# An antibody Fv against a RelE/StbE-family toxin

Target, a type II toxin-antitoxin mRNA interferase toxin from Candidatus Collierbacteria: MKITLSSKAERQYKSLGKAVQIITTKRIRDLGNGERIQEKKLSGYKDIFRTRVGDYRLVYKKTSTEVFIVLIGHRREIYRLLKDLF

Starting Fv, heavy and light variable domains: VH: EVQLQQSGAELVKAGASVKLSCPASGLSFSDFFMHWVKQRPEQGLEWIGRIHLQLLVTKFDPKFQGKATITADTSSNTAYLQLSSLTSEDTAVYYCARADEKPMAYWGQGTTLTVSS VL: DIQMTQSSSSFSVSLGDRVTITCKATEDIKKYLAWYQQKPGSAPRLLISGASTLQTGVPSRFSGSGSGKDYTLSITSLQTEDVATYYCQQSNSKPYTFGGGTKLEIK

Predicted complex (target, then binder):
């Protein structure tokens, strides 16, 4: 699957500590390879999901052909980040 | 330079529907919102709503719920505004405007809609 | 909904004047305020974002200020090309709302 990061997600990724970046990169790669991960669908939105990366949350749109990374945020901030976007 | 080339003027009968288009050609950013704004003669600007062109997530002013539908085609990078059950109150200029992380910085030229009886 | 009020609908001004346009919100909008210029037959043009950030290509005679509910747009040394209608707009909460506009007319 094609993987694309939003401009915001790119900046968020760069601000992560290196250990979190490594885990996040692996999770994104697993998504692109179509691997099963523990994810929750965002209620009321088509093909938008979230998953955990330690204390962080990864929010993405996933279709049969692509994965679009929307947000990467700390669990304390992810609700606010989602409300600002949606 | 960014240009939002809106569809041409429309003359439509009351009770009908219309679909206005706003291609986002020439834009360099991959993720942004497209907004729709209504302006009637001698009246100010009204925000109708917005759509995220990648996520297809929309938000509307409640005043336009049931009147307006905002959609987008991600393959053509085009946003659409559909207006239903047209009345004389819908006669206006309709602007699309793009916002990346800032307020609406790039505006289309506007589409004039005239609703006739 | 947050209502935006521009108390003056029009000003008669002279070239070279300092002009101040005010905008009041019904609630704190936390500087999420923009100013637009619109000339007849044209789309609005963004002048200022974030209450005070001047957009690229906008003359330095334009400035914005304010906080909370009260905001201003200032034009120093008014030029003929500044004849237009000016709108404020809040983006603190949805729906986004505009002021009623303030039209500048040269006498």
């Amino acid at each position: 699957m094609k993987i694309t990061l939003s401009s915001k997600a790119e900046r968020q990724y760069k601000s992560l500590g290196k250990a979190v970046q490594i885990i996040t990169t692996k999770r994104i790669r697993d998504l692109g390879n179509g691997e099963r991960i523990q994810e929750k669908k965002l209620s009321g939105y088509k093909d938008i999901f979230r998953t955990r990366v330690g204390d962080y949350r990864l929010v993405y749109k996933k279709t049969s052909t692509e994965v679009f990374i929307v947000l990467i945020g700390h669990r304390r901030e992810i609700y606010r980040l989602l409300k600002d976007l949606f | 330079e960014v240009q939002l080339q809106q569809s041409g003027a429309e003359l439509v009968k009351a009770g009908a529907s219309v679909k206005l288009s706003c291609p986002a050609s020439g834009l360099s950013f991959s993720d942004f919102f497209m907004h729709w704004v209504k302006q009637r003669p001698e009246q100010g600007l009204e925000w109708i709503g917005r759509i995220h062109l990648q996520l297809l997530v929309t938000k509307f002013d409640p005043k336009f719920q049931g009147k307006a539908t905002i959609t987008a085609d991600t393959s053509s990078n085009t946003a659409y505004l559909q207006l239903s059950s047209l009345t004389s109150e819908d006669t206006a200029v309709y602007y699309c405007a793009r916002a990346d992380e800032k307020p609406m910085a790039y505006w289309g030229q506007g589409t004039t809609l005239t609703v006739s009886s | 909904d947050i209502q935006m009020t521009q108390s003056s609908s029009s000003f008669s001004v002279s070239l070279g004047d300092r002009v101040t346009i005010t905008c009041k919100a019904t609630e704190d909008i936390k500087k999420y305020l923009a100013w637009y210029q619109q000339k007849p037959g044209s789309a609005p043009r963004l002048l200022i974002s974030g209450a005070s950030t001047l957009q690229t290509g906008v003359p330095s005679r334009f400035s914005g200020s304010g906080s909370g509910k009260d905001y201003t747009l200032s034009i120093t040394s008014l030029q003929t090309e500044d004849v237009a209608t000016y709108y404020c707009q809040q983006s603190n909460s949805k729906p986004y709302t505009f002021g009623g506009g303030t039209k500048l007319e040269i006498k």

The starting site comprised a largely hydrophobic patch on the target (Y45, K61, F68, V70, L85 and F86) and an N-terminal stretch containing S6 and R11. Antibody residues are labelled heavy or light and numbered sequentially along each chain; unlabelled residues belong to the target. All structures and binding effects described here were computed, not measured. Each mutant was made from and compared with the reference, the best design up to that point.

## Heavy-chain loops CDR-H1 and CDR-H2

With heavy D31Y/R50P, the predicted verdict was severe impairment. Heavy D31 had rested against S6, and heavy R50 had hydrogen-bonded to the L85 backbone. The mutant could not be placed reliably on the target. Proline cannot donate that bond and may have distorted the strand, although the bulky tyrosine could also have contributed.

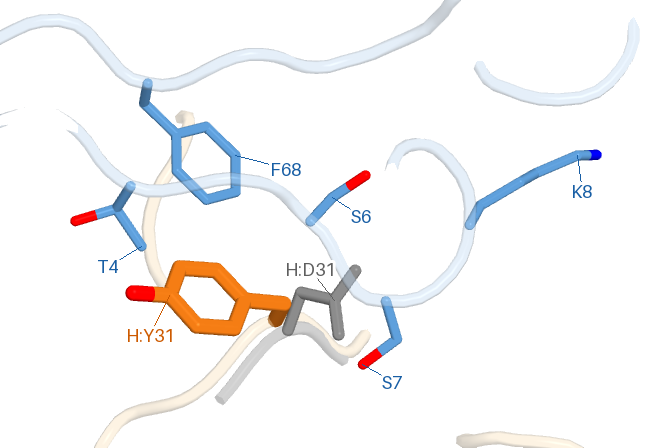
Heavy D31Y overlaid on the reference pose near target S6, S7 and K8, with the old side chain gray, the new one orange and target residues blue. Each close-up shows one of several predicted models, with close polar atoms joined by dashes; the description keeps to bonds found in a majority of the models.

The predicted consequence of heavy D31S/F33M was weaker binding, again without a dependable pose. Heavy F33 had packed against L85, and a flexible methionine may have covered that leucine less well than a ring. Serine also shortened and neutralized the side chain next to S6.

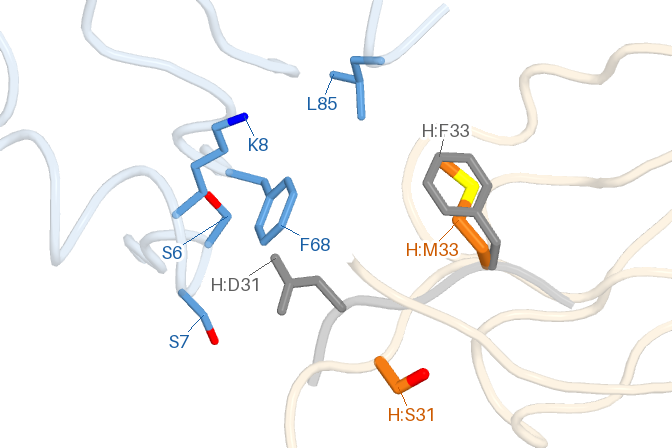
Heavy D31S/F33M overlaid on the reference pose, with target S6, S7 and L85.

Heavy L55F/V57T weakened modelled binding. Heavy L55 had sat among K61, F68, V70 and F86, while heavy V57 lay against Y45 and F86. The new pose was uncertain, but a larger ring and an added hydroxyl could each have disturbed this nonpolar packing.

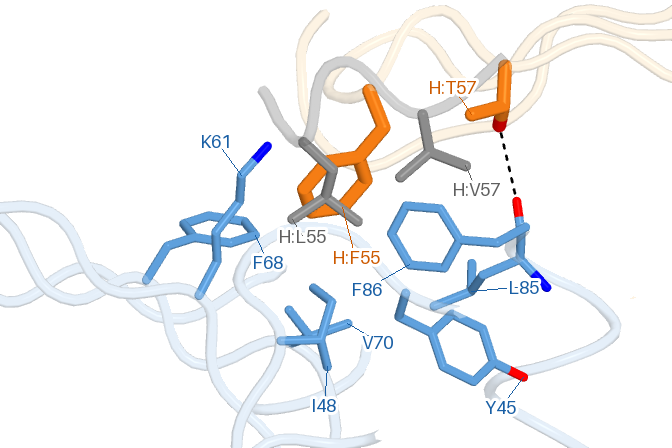
Heavy L55F/V57T with target Y45, K61, F68, V70 and F86.

In the heavy H52T/Q54I mutant, the predicted hold on the target was weaker and the pose unresolved. Heavy H52 had only grazed L85. Heavy Q54 had packed on F68 and bonded to K61 through its own backbone, an arrangement that β-branched isoleucine may have disfavored.

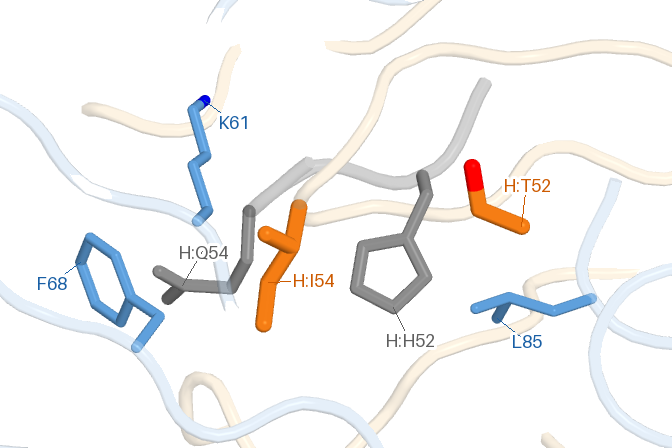
Heavy H52T/Q54I with target K61, F68 and L85.

## The R11 contact and the edge of the C-terminal helix

Carrying heavy E101L and light K94E, the Fv was predicted to bind less well than the reference, and no clear pose emerged. Leucine could not replace the salt bridge from heavy E101 to R11. Light K94 had brushed K83, D84 and F86, so glutamate there may also have been repelled by D84.

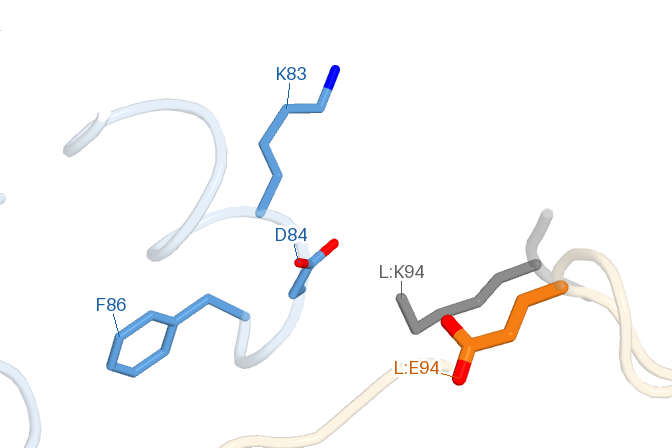
Light K94E with target K83, D84 and F86.

Incorporating heavy H52D/E101F sharply reduced computed affinity and left the pose undetermined. The acidic partner of R11 was removed again, and a charge was introduced near hydrophobic L85. Either swap could have been costly.

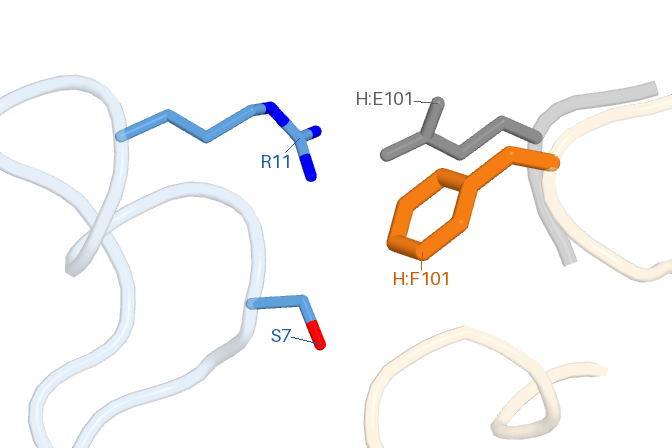
Heavy E101F overlaid on the reference pose, with target S7 and R11.

## The F68–V70 patch and its surroundings

For heavy L55Y/L56I, the prediction was strong impairment, with no trustworthy pose. Heavy L56 had made only glancing contact with K61. The more plausible cause was therefore tyrosine, bulkier and more polar than the leucine it replaced against V70 and F86.

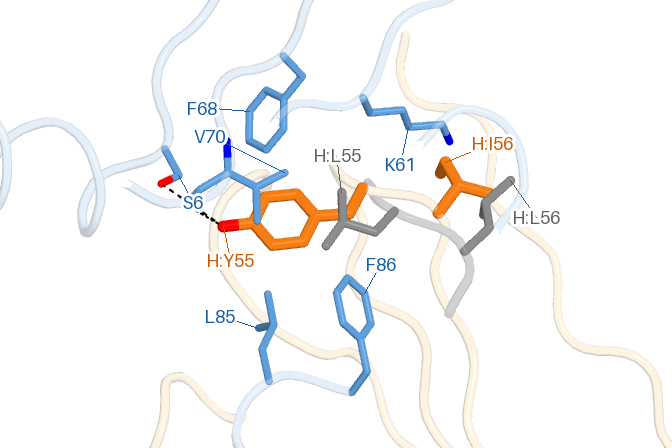
Heavy L55Y/L56I with target K61, F68, V70 and F86.

Heavy S30Y/L55W resulted in much weaker predicted binding and an ill-defined complex. Heavy S30 had been at the fringe of the interface, near S7. Tryptophan at heavy 55 fitted the idea that the patch lacked room for a ring, though the added tyrosine confounded the comparison.

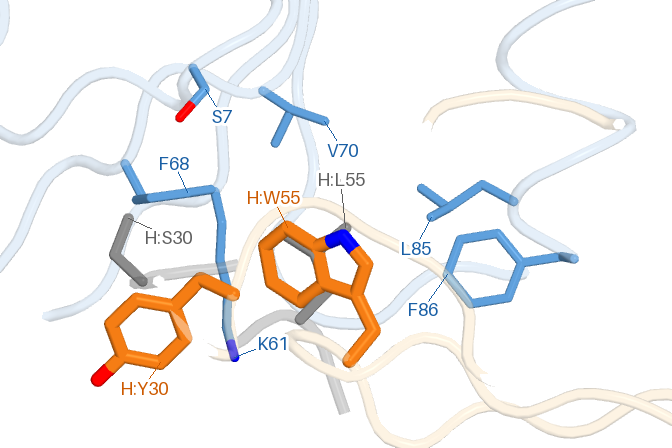
Heavy S30Y/L55W with target S7, K61, F68, V70 and F86.

Heavy Q54D/E101Q weakened computed binding and gave no reliable placement. Glutamine kept roughly the shape of heavy E101 but lacked the charge that had paired with R11. Aspartate at heavy 54 meanwhile offered F68 a shorter, charged packing partner.

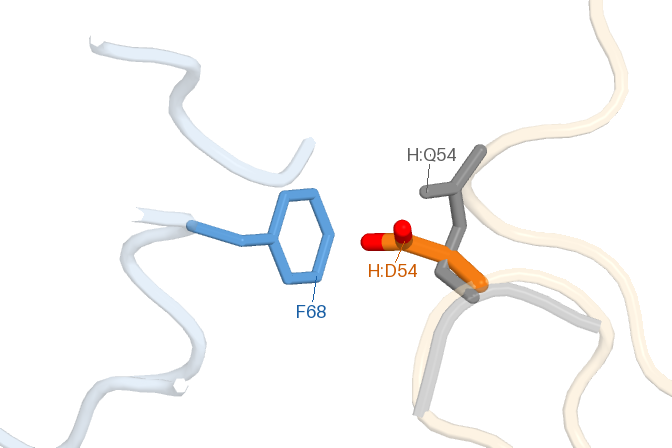
Heavy Q54D overlaid on the reference pose beside target F68.

In the heavy S30T/K59Y mutant, the modelled hold was weaker, and the pose was again in doubt. Heavy S30 and heavy K59 had only skimmed S7 and F86, respectively, so the known contacts did not explain the loss.

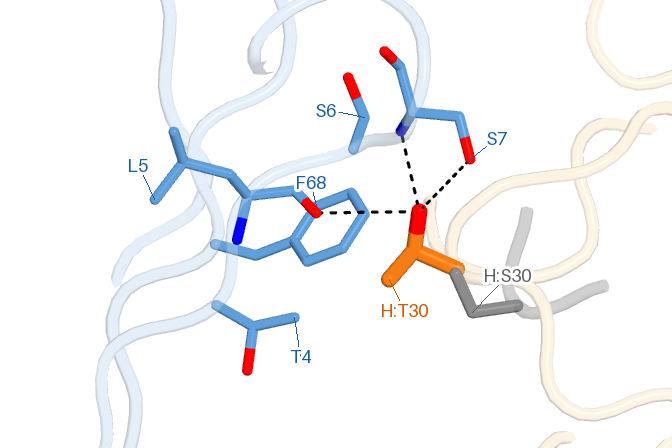
Heavy S30T with target T4, S6 and S7.

With heavy L55F/L56D, the Fv fell below the reference in predicted binding and lacked a well-defined pose. Aspartate might in principle have paired with nearby K61, but any such benefit was insufficient alongside phenylalanine at heavy 55. The starting design thus remained the reference.

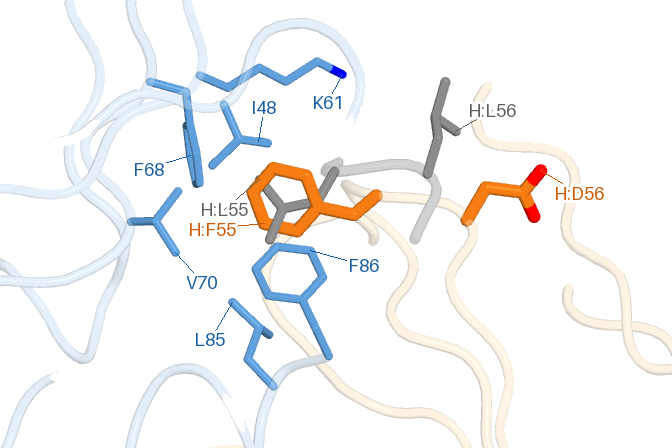
Heavy L55F/L56D with target K61, F68, V70 and F86.

## The C-terminal residues and the N-terminal helix

Incorporating heavy H52Y and light K94H greatly boosted predicted affinity. Both positions went from marginal contact to packing, heavy Y52 against L85 and light H94 against D84. The pose shifted, and heavy K59 now packed on F86 and hydrogen-bonded to the backbones of K83 and F86. The rings probably seated the Fv more closely on the target's C-terminus, but their contributions could not be separated. Both swaps were carried into the new reference.

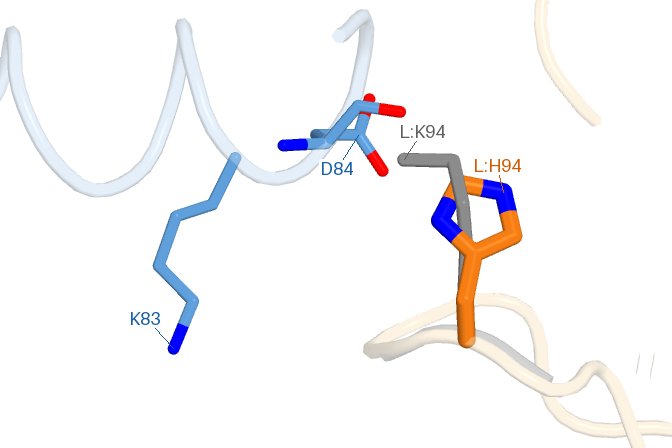
Light K94H with target K83 and D84, the earlier binder overlaid on the mutant's pose.

When heavy L53M/E101D was introduced, the computed verdict was improvement, and this mutant became the reference. Heavy 53 made no stable target contact as either residue. In the shifted pose, heavy E101 had formed salt bridges with K8 and R11; aspartate kept these while losing the packing on R11. A shorter acid may have been cheaper to immobilize, but the contacts showed no obvious gain, and an indirect effect of methionine remained possible.

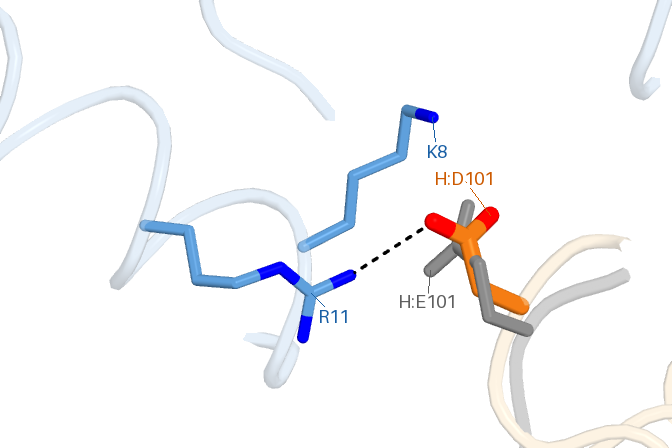
Heavy E101D with target K8 and R11.

The expected consequence of heavy D31S/R50G was greatly weakened binding, with no credible pose. In the reference, heavy D31 packed on S6 and hydrogen-bonded to the side chain and backbone of S7, while heavy R50 bonded to the backbones of D84 and L85. Glycine removed the arginine's donors, and serine may have been too short for S7.

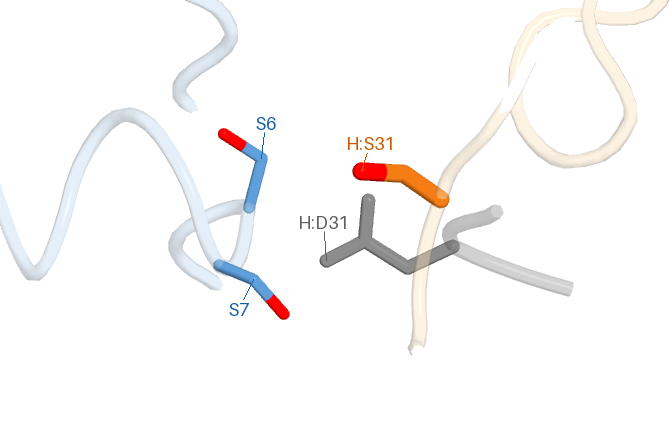
Heavy D31S with target S6 and S7.

Heavy L55V/D101T markedly weakened predicted binding. Valine still packed on K61 and picked up F68, but lost V70 and F86, suggesting that a smaller side chain also fitted poorly. Threonine gave up the salt bridges to K8 and R11. Light H94 lost its packing on D84, and a regained bond from the heavy Q54 backbone to K61 did not compensate.

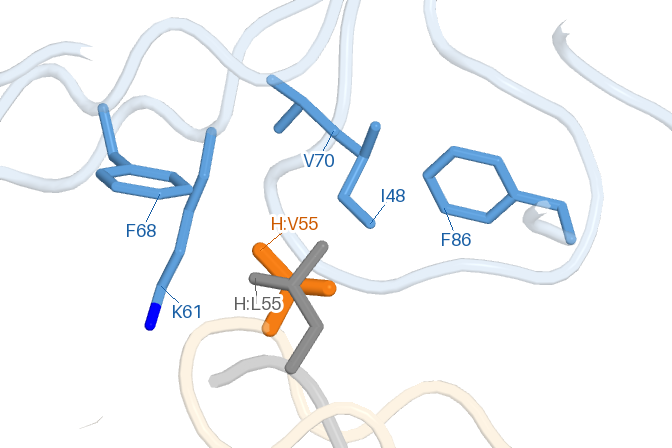
Heavy L55V with target K61, F68, V70 and F86.

In the mutant combining heavy D31E and light H94Y, the computed hold was much weaker. Yet glutamate kept the contacts with S6 and S7 and added packing on S7, tyrosine still packed on D84 and bonded to its backbone, and heavy L55 gained F68. These contacts did not account for the result, a reminder that additional contacts need not mean a better design.

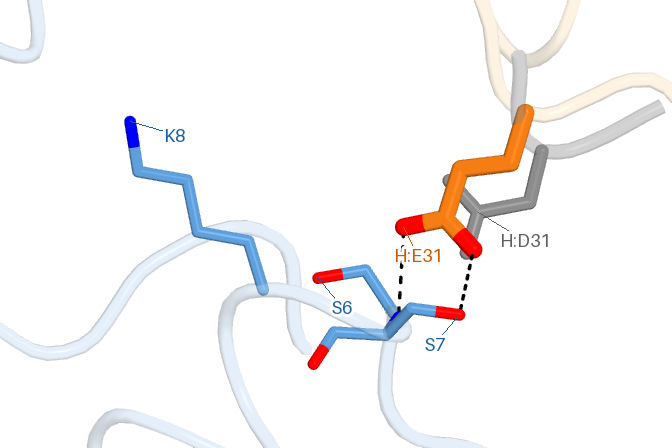
Heavy D31E with target S6, S7 and K8.

Carrying heavy K102Y and light H94N, the Fv was strongly impaired in modelled binding. Heavy K102 had formed a salt bridge with D84, on which light H94 also packed, and neither replacement kept a stable target contact. Heavy R50 also lost its bond to the L85 backbone. Releasing D84 probably loosened this end of the interface.

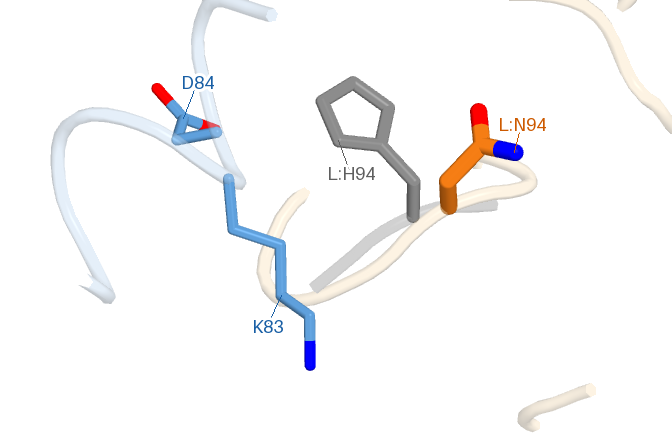
Light H94N with target K83 and D84.

Incorporating heavy V57N/D101A greatly reduced predicted affinity. Asparagine preserved the packing on F86 and added a hydrogen bond to the L85 backbone, whereas alanine lost K8 and R11 altogether. The missing charge was the likelier cause, since every mutant without an acid at heavy 101 fared poorly.

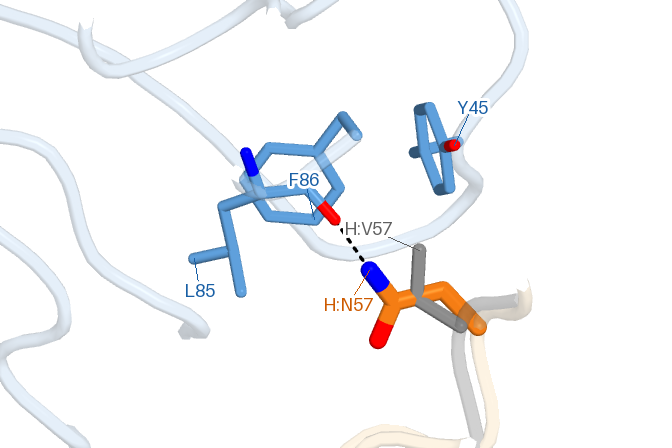
Heavy V57N with target Y45, L85 and F86.

## The interface as a whole

The best design carried heavy H52Y/L53M/E101D and light K94H. It was predicted to bind far better than the starting Fv, with a confidently modelled interface.

Its sequence: VH: EVQLQQSGAELVKAGASVKLSCPASGLSFSDFFMHWVKQRPEQGLEWIGRIYMQLLVTKFDPKFQGKATITADTSSNTAYLQLSSLTSEDTAVYYCARADDKPMAYWGQGTTLTVSS VL: DIQMTQSSSSFSVSLGDRVTITCKATEDIKKYLAWYQQKPGSAPRLLISGASTLQTGVPSRFSGSGSGKDYTLSITSLQTEDVATYYCQQSNSHPYTFGGGTKLEIK

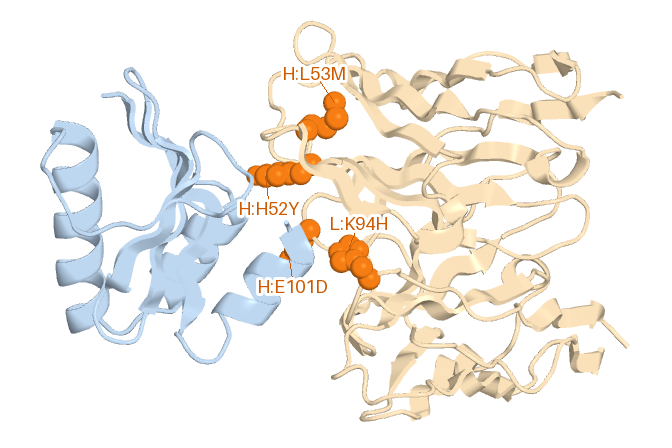
The final complex, with the target pale blue, the Fv pale orange and side chains that differ from the start as orange spheres.

Because swaps were always made in pairs, preferences at single positions remained inferences. On the N-terminal side, the predictions favored an acid at heavy 101 facing K8 and R11, with aspartate in the best design, and aspartate at heavy 31 beside S6 and S7. In the hydrophobic patch, they favored leucine at heavy 55 against K61, V70 and F86, flanked by heavy Q54 on F68 and heavy V57 on F86. At the C-terminus, they favored aromatic heavy F33 and heavy Y52 against L85, long basic donors at heavy 50 and 59 for the backbone of K83 to L85, and heavy K102 and light H94 around D84.

The predictions argued against neutralizing heavy 101, placing a ring or a shorter side chain at heavy 55, and removing heavy R50 or the partners of D84. Even modest swaps at heavy 31, or replacement of light H94 with another ring, appeared only in mutants predicted to bind less well.